Biochemist: An arginine sits among leucines on a helical surface of our target, an anti-sigma factor antagonist from Streptomyces. What suits a nanobody facing that surface?

Target: MDRGTVGSASRGRLHVEIRHHGASAVVTVSGELDHHTADLLRESLEGCVDDGYARLVVDCSPLEFMDSTGLNVLLGARLKAEAAGGGVHLAGMQPVVARVFEITGAEAVFTVHDSVDAALAG

Starting nanobody: QVQLVESGGALVQPGGSLRLSCAASGFTGRIPEMRWYRQAPGKEREWVAGIFLGLDTRSYEDSVEGRFTISRDDARNTVYLQMNSLKPEDTAVYYCAATEIRGGKLLSDYWGQGTQVTVSS

Predicted complex (target, then binder):
């Protein structure tokens, strides 16, 4: 059962919203993820893992821009979540964001889904 | 076939330092990521540190952050684990793992044989 929004925060052009779904945390990332905003996402994801939600679903559908600093945050969070027995699932990436993962080879190390519903069904 | 060779494990006193190496060879694809794990007697293997080589992204387990540093030698597909301020609880067999991809898809994860680190008075 989805518990609704547990927290939200903004920094610059980035908005992060967290909700729980069973043992998963669904983290919706809106706007622009870059070196000015990346710490907000890092703190949010690490907070979820610290709270016991090691299975993270990052909803990238409203994410319009990401640079390498943003990708670094996701890569670090993945390893911490895996160490806690879970992992990071990416959902709904727009093509411009997906291309950053493809160019770096990072897509191969994440579980990628077309939608949040697909990520939660698995 | 892919081989990972760890080296550098030793007996060291508390507070000491040690540098581990992990060299990857025999791969036919790319190695975008290498990781260190450790396993103490009677315990499960635990993640210690990782590096995503293309972006030089480094991550650490909380208990080693600030004391251990992962680094790389691009020319040799080798990563290092510099371990400072060693404590008896760091005693373990340290394993290297690598992720190989080909054509943008995960091919396999590979593991080394391990190297023993012992921190004792």
């Amino acid at each position: 059962m989805d518990r609704g929004t547990v927290g939200s925060a903004s920094r610059g052009r980035l908005h992060v919203e967290i909700r729980h779904h069973g043992a998963s945390a669904v983290v919706t990332v809106s706007g622009e993820l870059d070196h000015h905003t990346a710490d907000l996402l890092r703190e949010s994801l690490e907070g979820c893992v610290d709270d016991g939600y090691a299975r993270l679903v990052v909803d990238c559908s409203p994410l319009e821009f990401m640079d390498s600093t943003g990708l670094n945050v996701l890569l670090g969070a993945r390893l911490k979540a895996e160490a806690a027995g879970g992992g990071v699932h990416l959902a709904g990436m727009q093509p411009v964001v997906a291309r950053v993962f493809e160019i770096t080879g990072a897509e191969a190390v994440f579980t990628v889904h077309d939608s949040v519903d697909a990520a939660l069904a698995g | 076939q892919v081989q990972l060779v760890e080296s550098g494990g030793a007996l060291v006193q508390p507070g000491g330092s040690l540098r581990l190496s992990c060299a990857a060879s025999g791969f036919t694809g790319r190695i975008p990521e290498m990781r260190w794990y450790r396993q103490a007697p009677g315990k499960e293997r635990e993640w210690v540190a990782g590096i995503f080589l293309g972006l030089d992204t480094r991550s650490y387990e909380d208990s080693v952050e600030g004391r251990f540093t992962i680094s790389r030698d691009d020319a040799r597909n080798t990563v290092y684990l510099q371990m400072n301020s060693l404590k008896p609880e760091d005693t373990a067999v340290y394993y290297c793992a690598a992720t190989e991809i080909r054509g943008g898809k995960l091919l396999s994860d590979y593991w080394g044989q391990g190297t023993q680190v012992t921190v004792s008075s």

Structural biologist: Every structure and outcome I describe is predicted, and none is measured. Numbering runs sequentially along each chain, without an antibody scheme. Each round mutates the nanobody and is compared with the working design, the best so far.

Biochemist: What does L55→N in CDR2 do?

Structural biologist: It ranks lower than the start. A polar amide replaces a hydrophobic side chain, but neither version is placed reliably on the target, so contacts cannot explain the result.

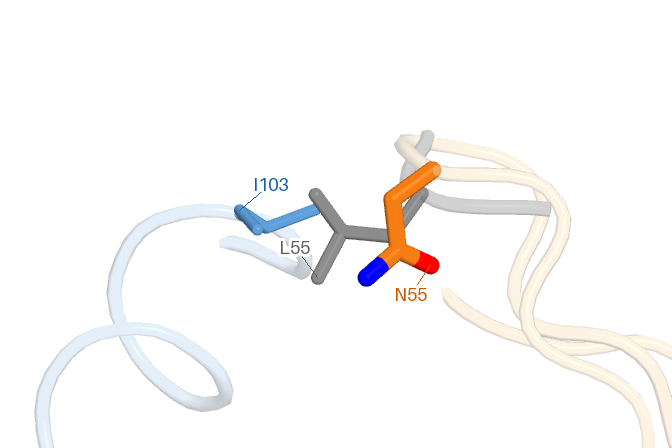
L55→N near target I103, with the old binder laid onto the new pose, the old side chain gray, the new one orange and target residues blue. In every panel, a dashed line is a polar contact in that particular model; the text follows the consensus of the predictions, so the two can differ.

Biochemist: And P32→I in CDR1 with L106→Q in CDR3?

Structural biologist: The pair ranks far higher and becomes the working design. A credible pose appears, with I32 grazing target A108 and V109 and Q106 making no consistent contact. Removing proline may free the CDR1 backbone, but neither mutation can take sole credit.

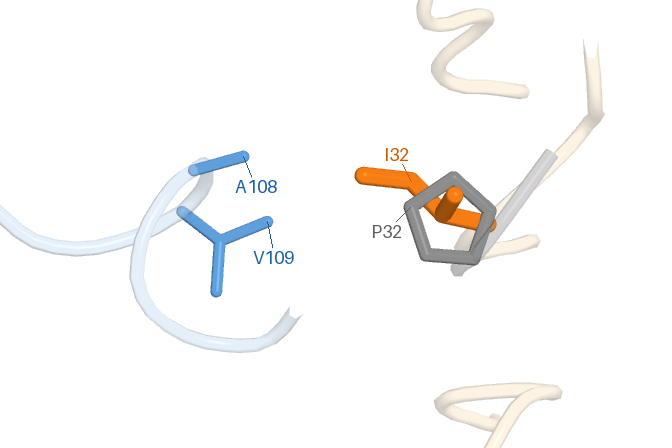
P32→I beside target A108 and V109.

Biochemist: How about L55→H?

Structural biologist: It underperforms in silico. Histidine lies against target L71 and T104, as leucine does. Binder F52 gains contact with target G105, binder L107 loses target A108, and binder D62 moves away from the like-charged target D50. With such mixed shifts, I can only infer that a polar ring suits this largely hydrophobic patch less well.

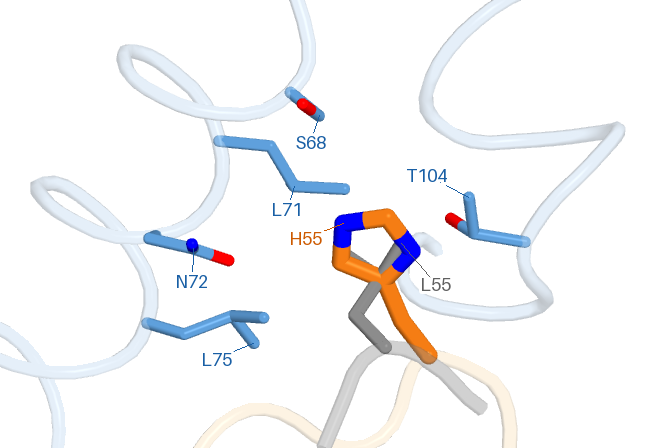
L55→H among target S68, L71, N72, L75 and T104.

Biochemist: What comes of L55→I with T57→L, both in CDR2?

Structural biologist: That variant is expected to be a much weaker binder. In the working design, L55 meets target L71 and T104, while T57 hydrogen-bonds to target N72 and rests against it and L75. The variant has no dependable pose, and this round alone cannot apportion blame.

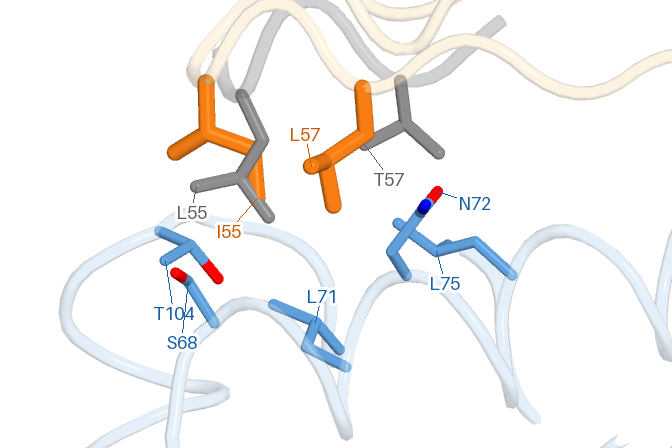
L55→I and T57→L near target L71, N72, L75 and T104.

Biochemist: Take T57→W with S59→L, in the same loop.

Structural biologist: Together they rank far lower. The hydroxyl that bonds to target N72 is gone, and S59, which only skims target G76 and L79, grows larger. Crowding is plausible, though the placement is too uncertain to show it.

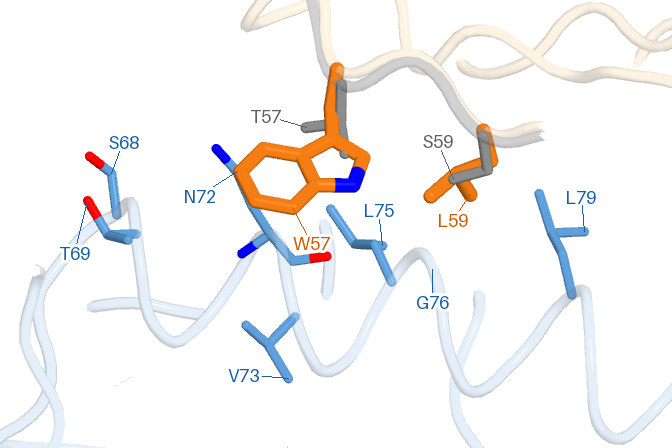
T57→W and S59→L laid onto the earlier design's pose, near target N72, L75, G76 and L79.

Biochemist: What about the neighboring D56→G?

Structural biologist: It is predicted to be harmful. Neither residue holds a contact with the target, so the interface offers no explanation. Glycine might make CDR2 too flexible.

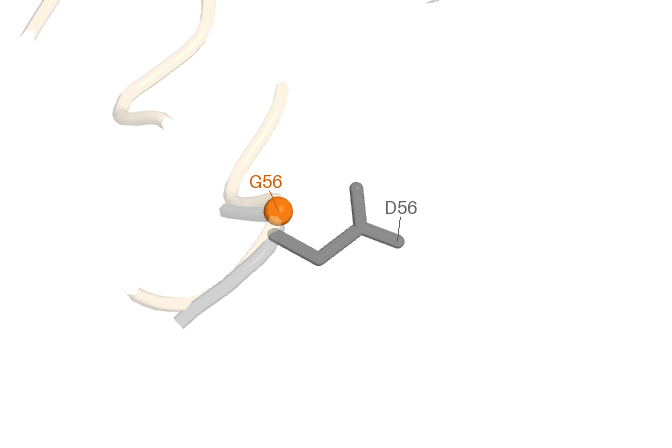
D56→G, with no target residue close enough to draw.

Biochemist: And T57→L by itself?

Structural biologist: It underperforms badly in silico, leaving no trustworthy pose. Leucine cannot make threonine's hydrogen bond to target N72. A need for a small polar side chain here would also fit both paired variants that replace T57.

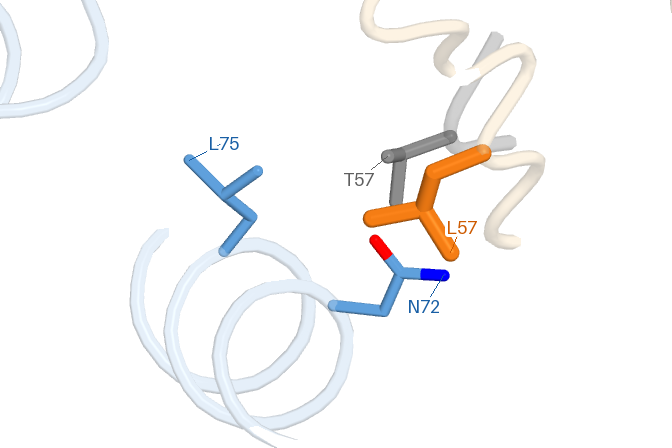
T57→L beside target N72 and L75.

Biochemist: How does E33→D in CDR1 fare?

Structural biologist: It ranks far lower. E33 forms a salt bridge with target R78, and with aspartate the complex is no longer well defined. The charge is the same but the side chain is one carbon shorter, which suggests that reach matters.

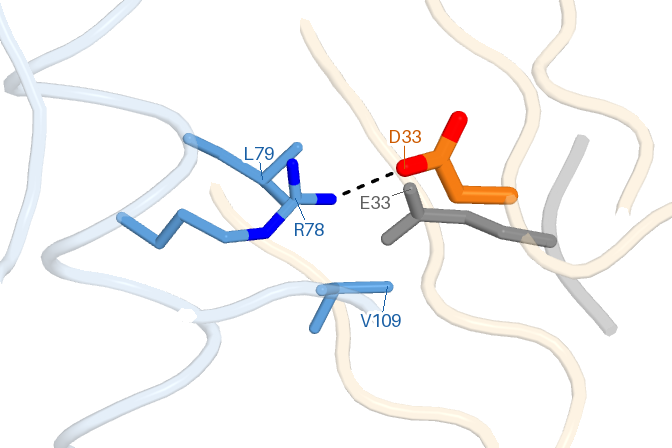
E33→D near target R78, L79 and V109.

Biochemist: Next door, what does I32→Y do?

Structural biologist: A much weaker binder is expected. Isoleucine sits at the edge of target A108 and V109, whereas the tyrosine variant finds no convincing placement. Its large ring may be hard to accommodate.

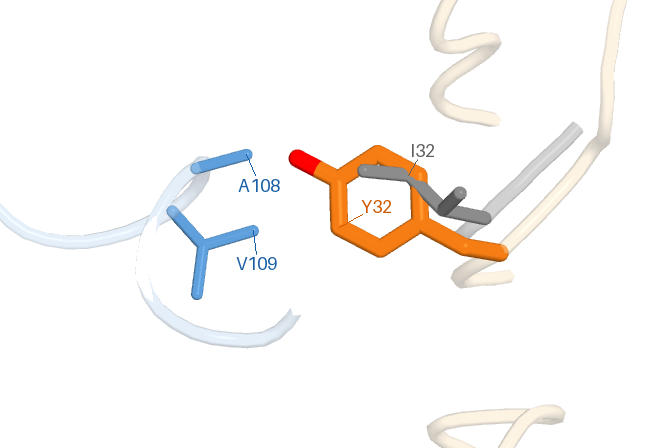
I32→Y beside target A108 and V109.

Biochemist: And L55→I by itself?

Structural biologist: It outperforms the working design in silico and is carried forward. Isoleucine keeps the contacts with target L71 and T104 and adds L75. Branching nearer the backbone seems to fit this patch, and it stays hydrophobic, unlike asparagine or histidine. That points to T57→L as the problem in their earlier pairing.

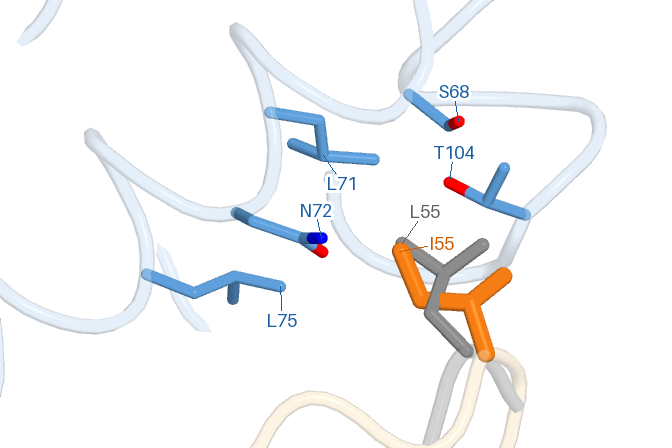
L55→I among target S68, L71, N72, L75 and T104.

Biochemist: Staying in CDR2, what about F52→H?

Structural biologist: That is predicted to be very harmful. Phenylalanine nestles against target L75, A106 and V109, and with histidine the pose becomes unreliable. A smaller, more polar ring probably covers those nonpolar residues poorly.

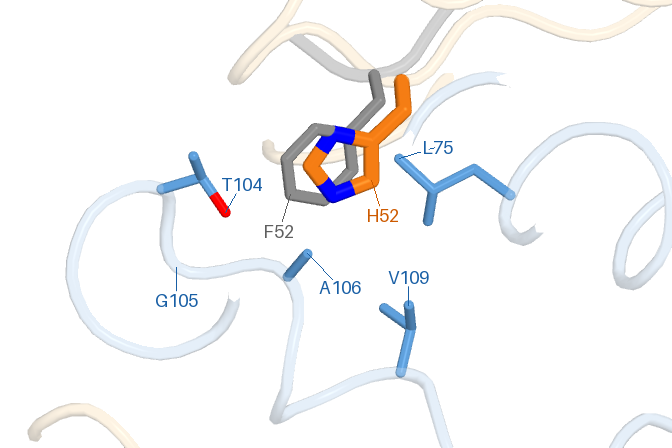
F52→H among target L75, T104, G105, A106 and V109.

Biochemist: Where does Q106→K in CDR3 land?

Structural biologist: It ranks far higher and joins the working design. Glutamine has no lasting contact, while lysine brushes target A108, and binder I32 now settles against target G105. No salt bridge appears for the lysine, so these modest changes hardly explain so large a gain.

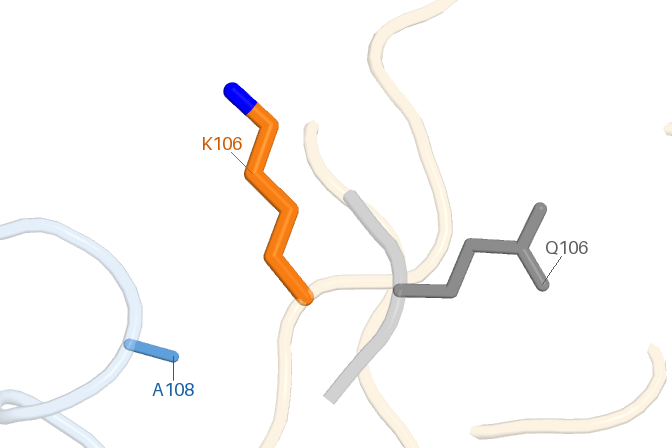
Q106→K beside target A108.

Biochemist: What happens with I32→L and E33→Y together?

Structural biologist: They rank far lower. I32's contact with target G105 and E33's salt bridge to target R78 give way to an unresolved pose. Losing the charge is a likely cause, but the leucine may contribute.

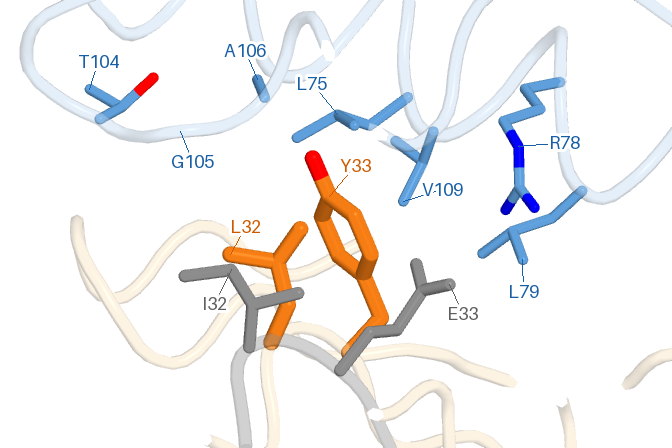
I32→L and E33→Y near target L75, R78, G105 and V109.

Biochemist: And R35→S, also in CDR1?

Structural biologist: It is expected to be a far weaker binder. Arginine only just reaches target L79, serine makes no regular contact, and the binder's framework W47 loses its contact with target K80. Perhaps R35 matters mostly by positioning its neighbors.

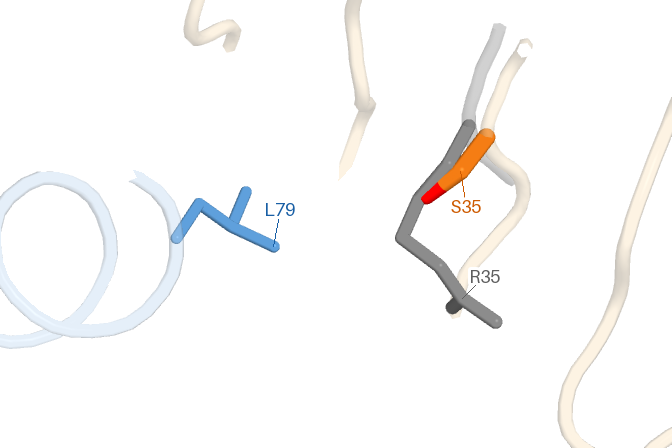
R35→S beside target L79.

Biochemist: How about E33→R with G104→R in CDR3?

Structural biologist: The combination heavily underperforms in silico and cannot be placed with confidence. Target R78 would face a positive charge instead of its salt-bridge partner, and binder G104, in glancing contact with target A108, gains a long side chain. Either could be responsible.

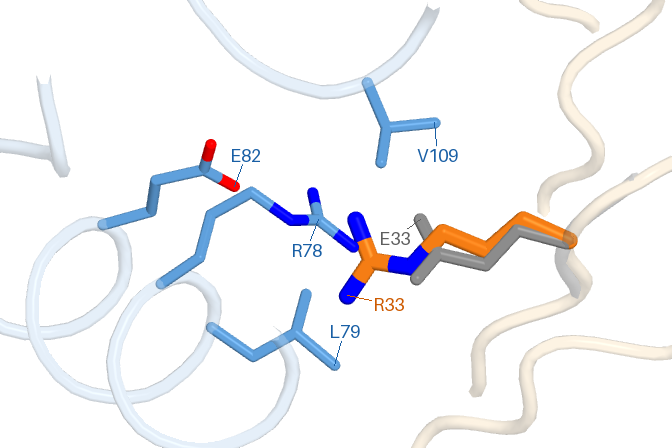
E33→R laid onto the earlier design's pose, near target R78, L79, E82 and V109.

Biochemist: What does G104→E do?

Structural biologist: It ranks far lower. Glutamate grazes target A108 just as glycine does. Binder L107 gains contact with that alanine, but binder I32 loses target G105. CDR3 may depend on glycine's backbone freedom, which would fit the arginine variant too.

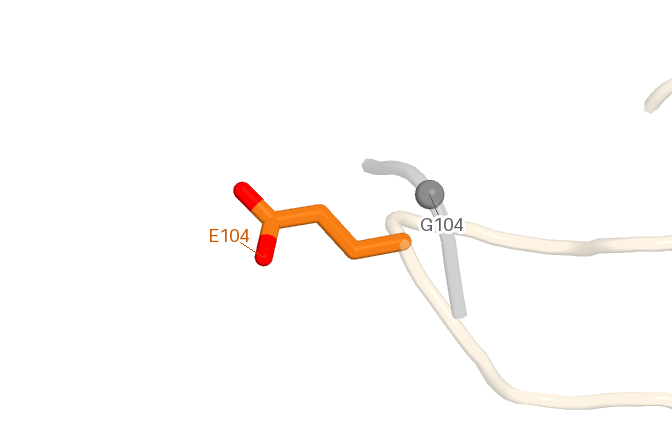
G104→E, with no target residue near enough to show.

Biochemist: And I32→F?

Structural biologist: It is predicted to be strongly harmful. Phenylalanine keeps target G105 and adds L75, A106 and V109, but binder F52 loses target G105 and A106, and binder W47 loses target A83. Binder D62 also nears the like-charged target E46. The ring seems to compete with F52 for one surface, as tyrosine might.

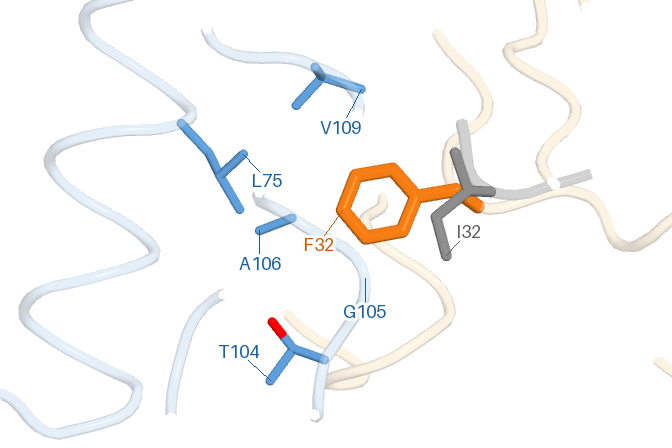
I32→F among target L75, T104, G105, A106 and V109.

Biochemist: Which design is best overall?

Structural biologist: The one carrying P32→I, L55→I and L106→K, the last by way of glutamine. It ranks far higher than the start, and its interface is confidently predicted.

Its sequence: QVQLVESGGALVQPGGSLRLSCAASGFTGRIIEMRWYRQAPGKEREWVAGIFLGIDTRSYEDSVEGRFTISRDDARNTVYLQMNSLKPEDTAVYYCAATEIRGGKKLSDYWGQGTQVTVSS

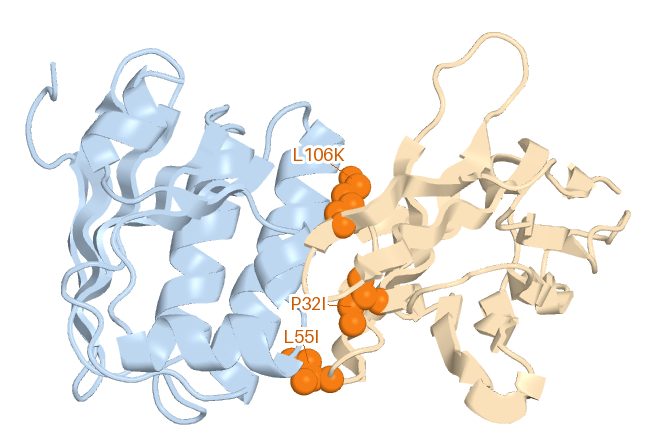
The whole final complex, with the target pale blue, the binder pale orange and side chains that differ from the start as orange spheres.

Biochemist: So what does this target want from a binder?

Structural biologist: The predictions favor a hydrophobic center, with the binder's aromatic F52 on target L75, T104, G105, A106 and V109, its branched I55 on target L71, L75 and T104, and its compact I32 on target G105. Around that, they favor a full-length glutamate at 33 for target R78 and a small hydrogen-bonding threonine at 57 for target N72. The framework contributes W47 against target L79, K80 and A83, and D62 in a salt bridge with target K80, though neither binder position is varied.

They also prefer lysine at binder position 106 and keeping R35, D56 and G104, despite little or no direct contact. They disfavor polar replacements at 52 and 55, aromatic rings at 32, bulky hydrophobic residues at 57, and shortening or removing the acid at 33.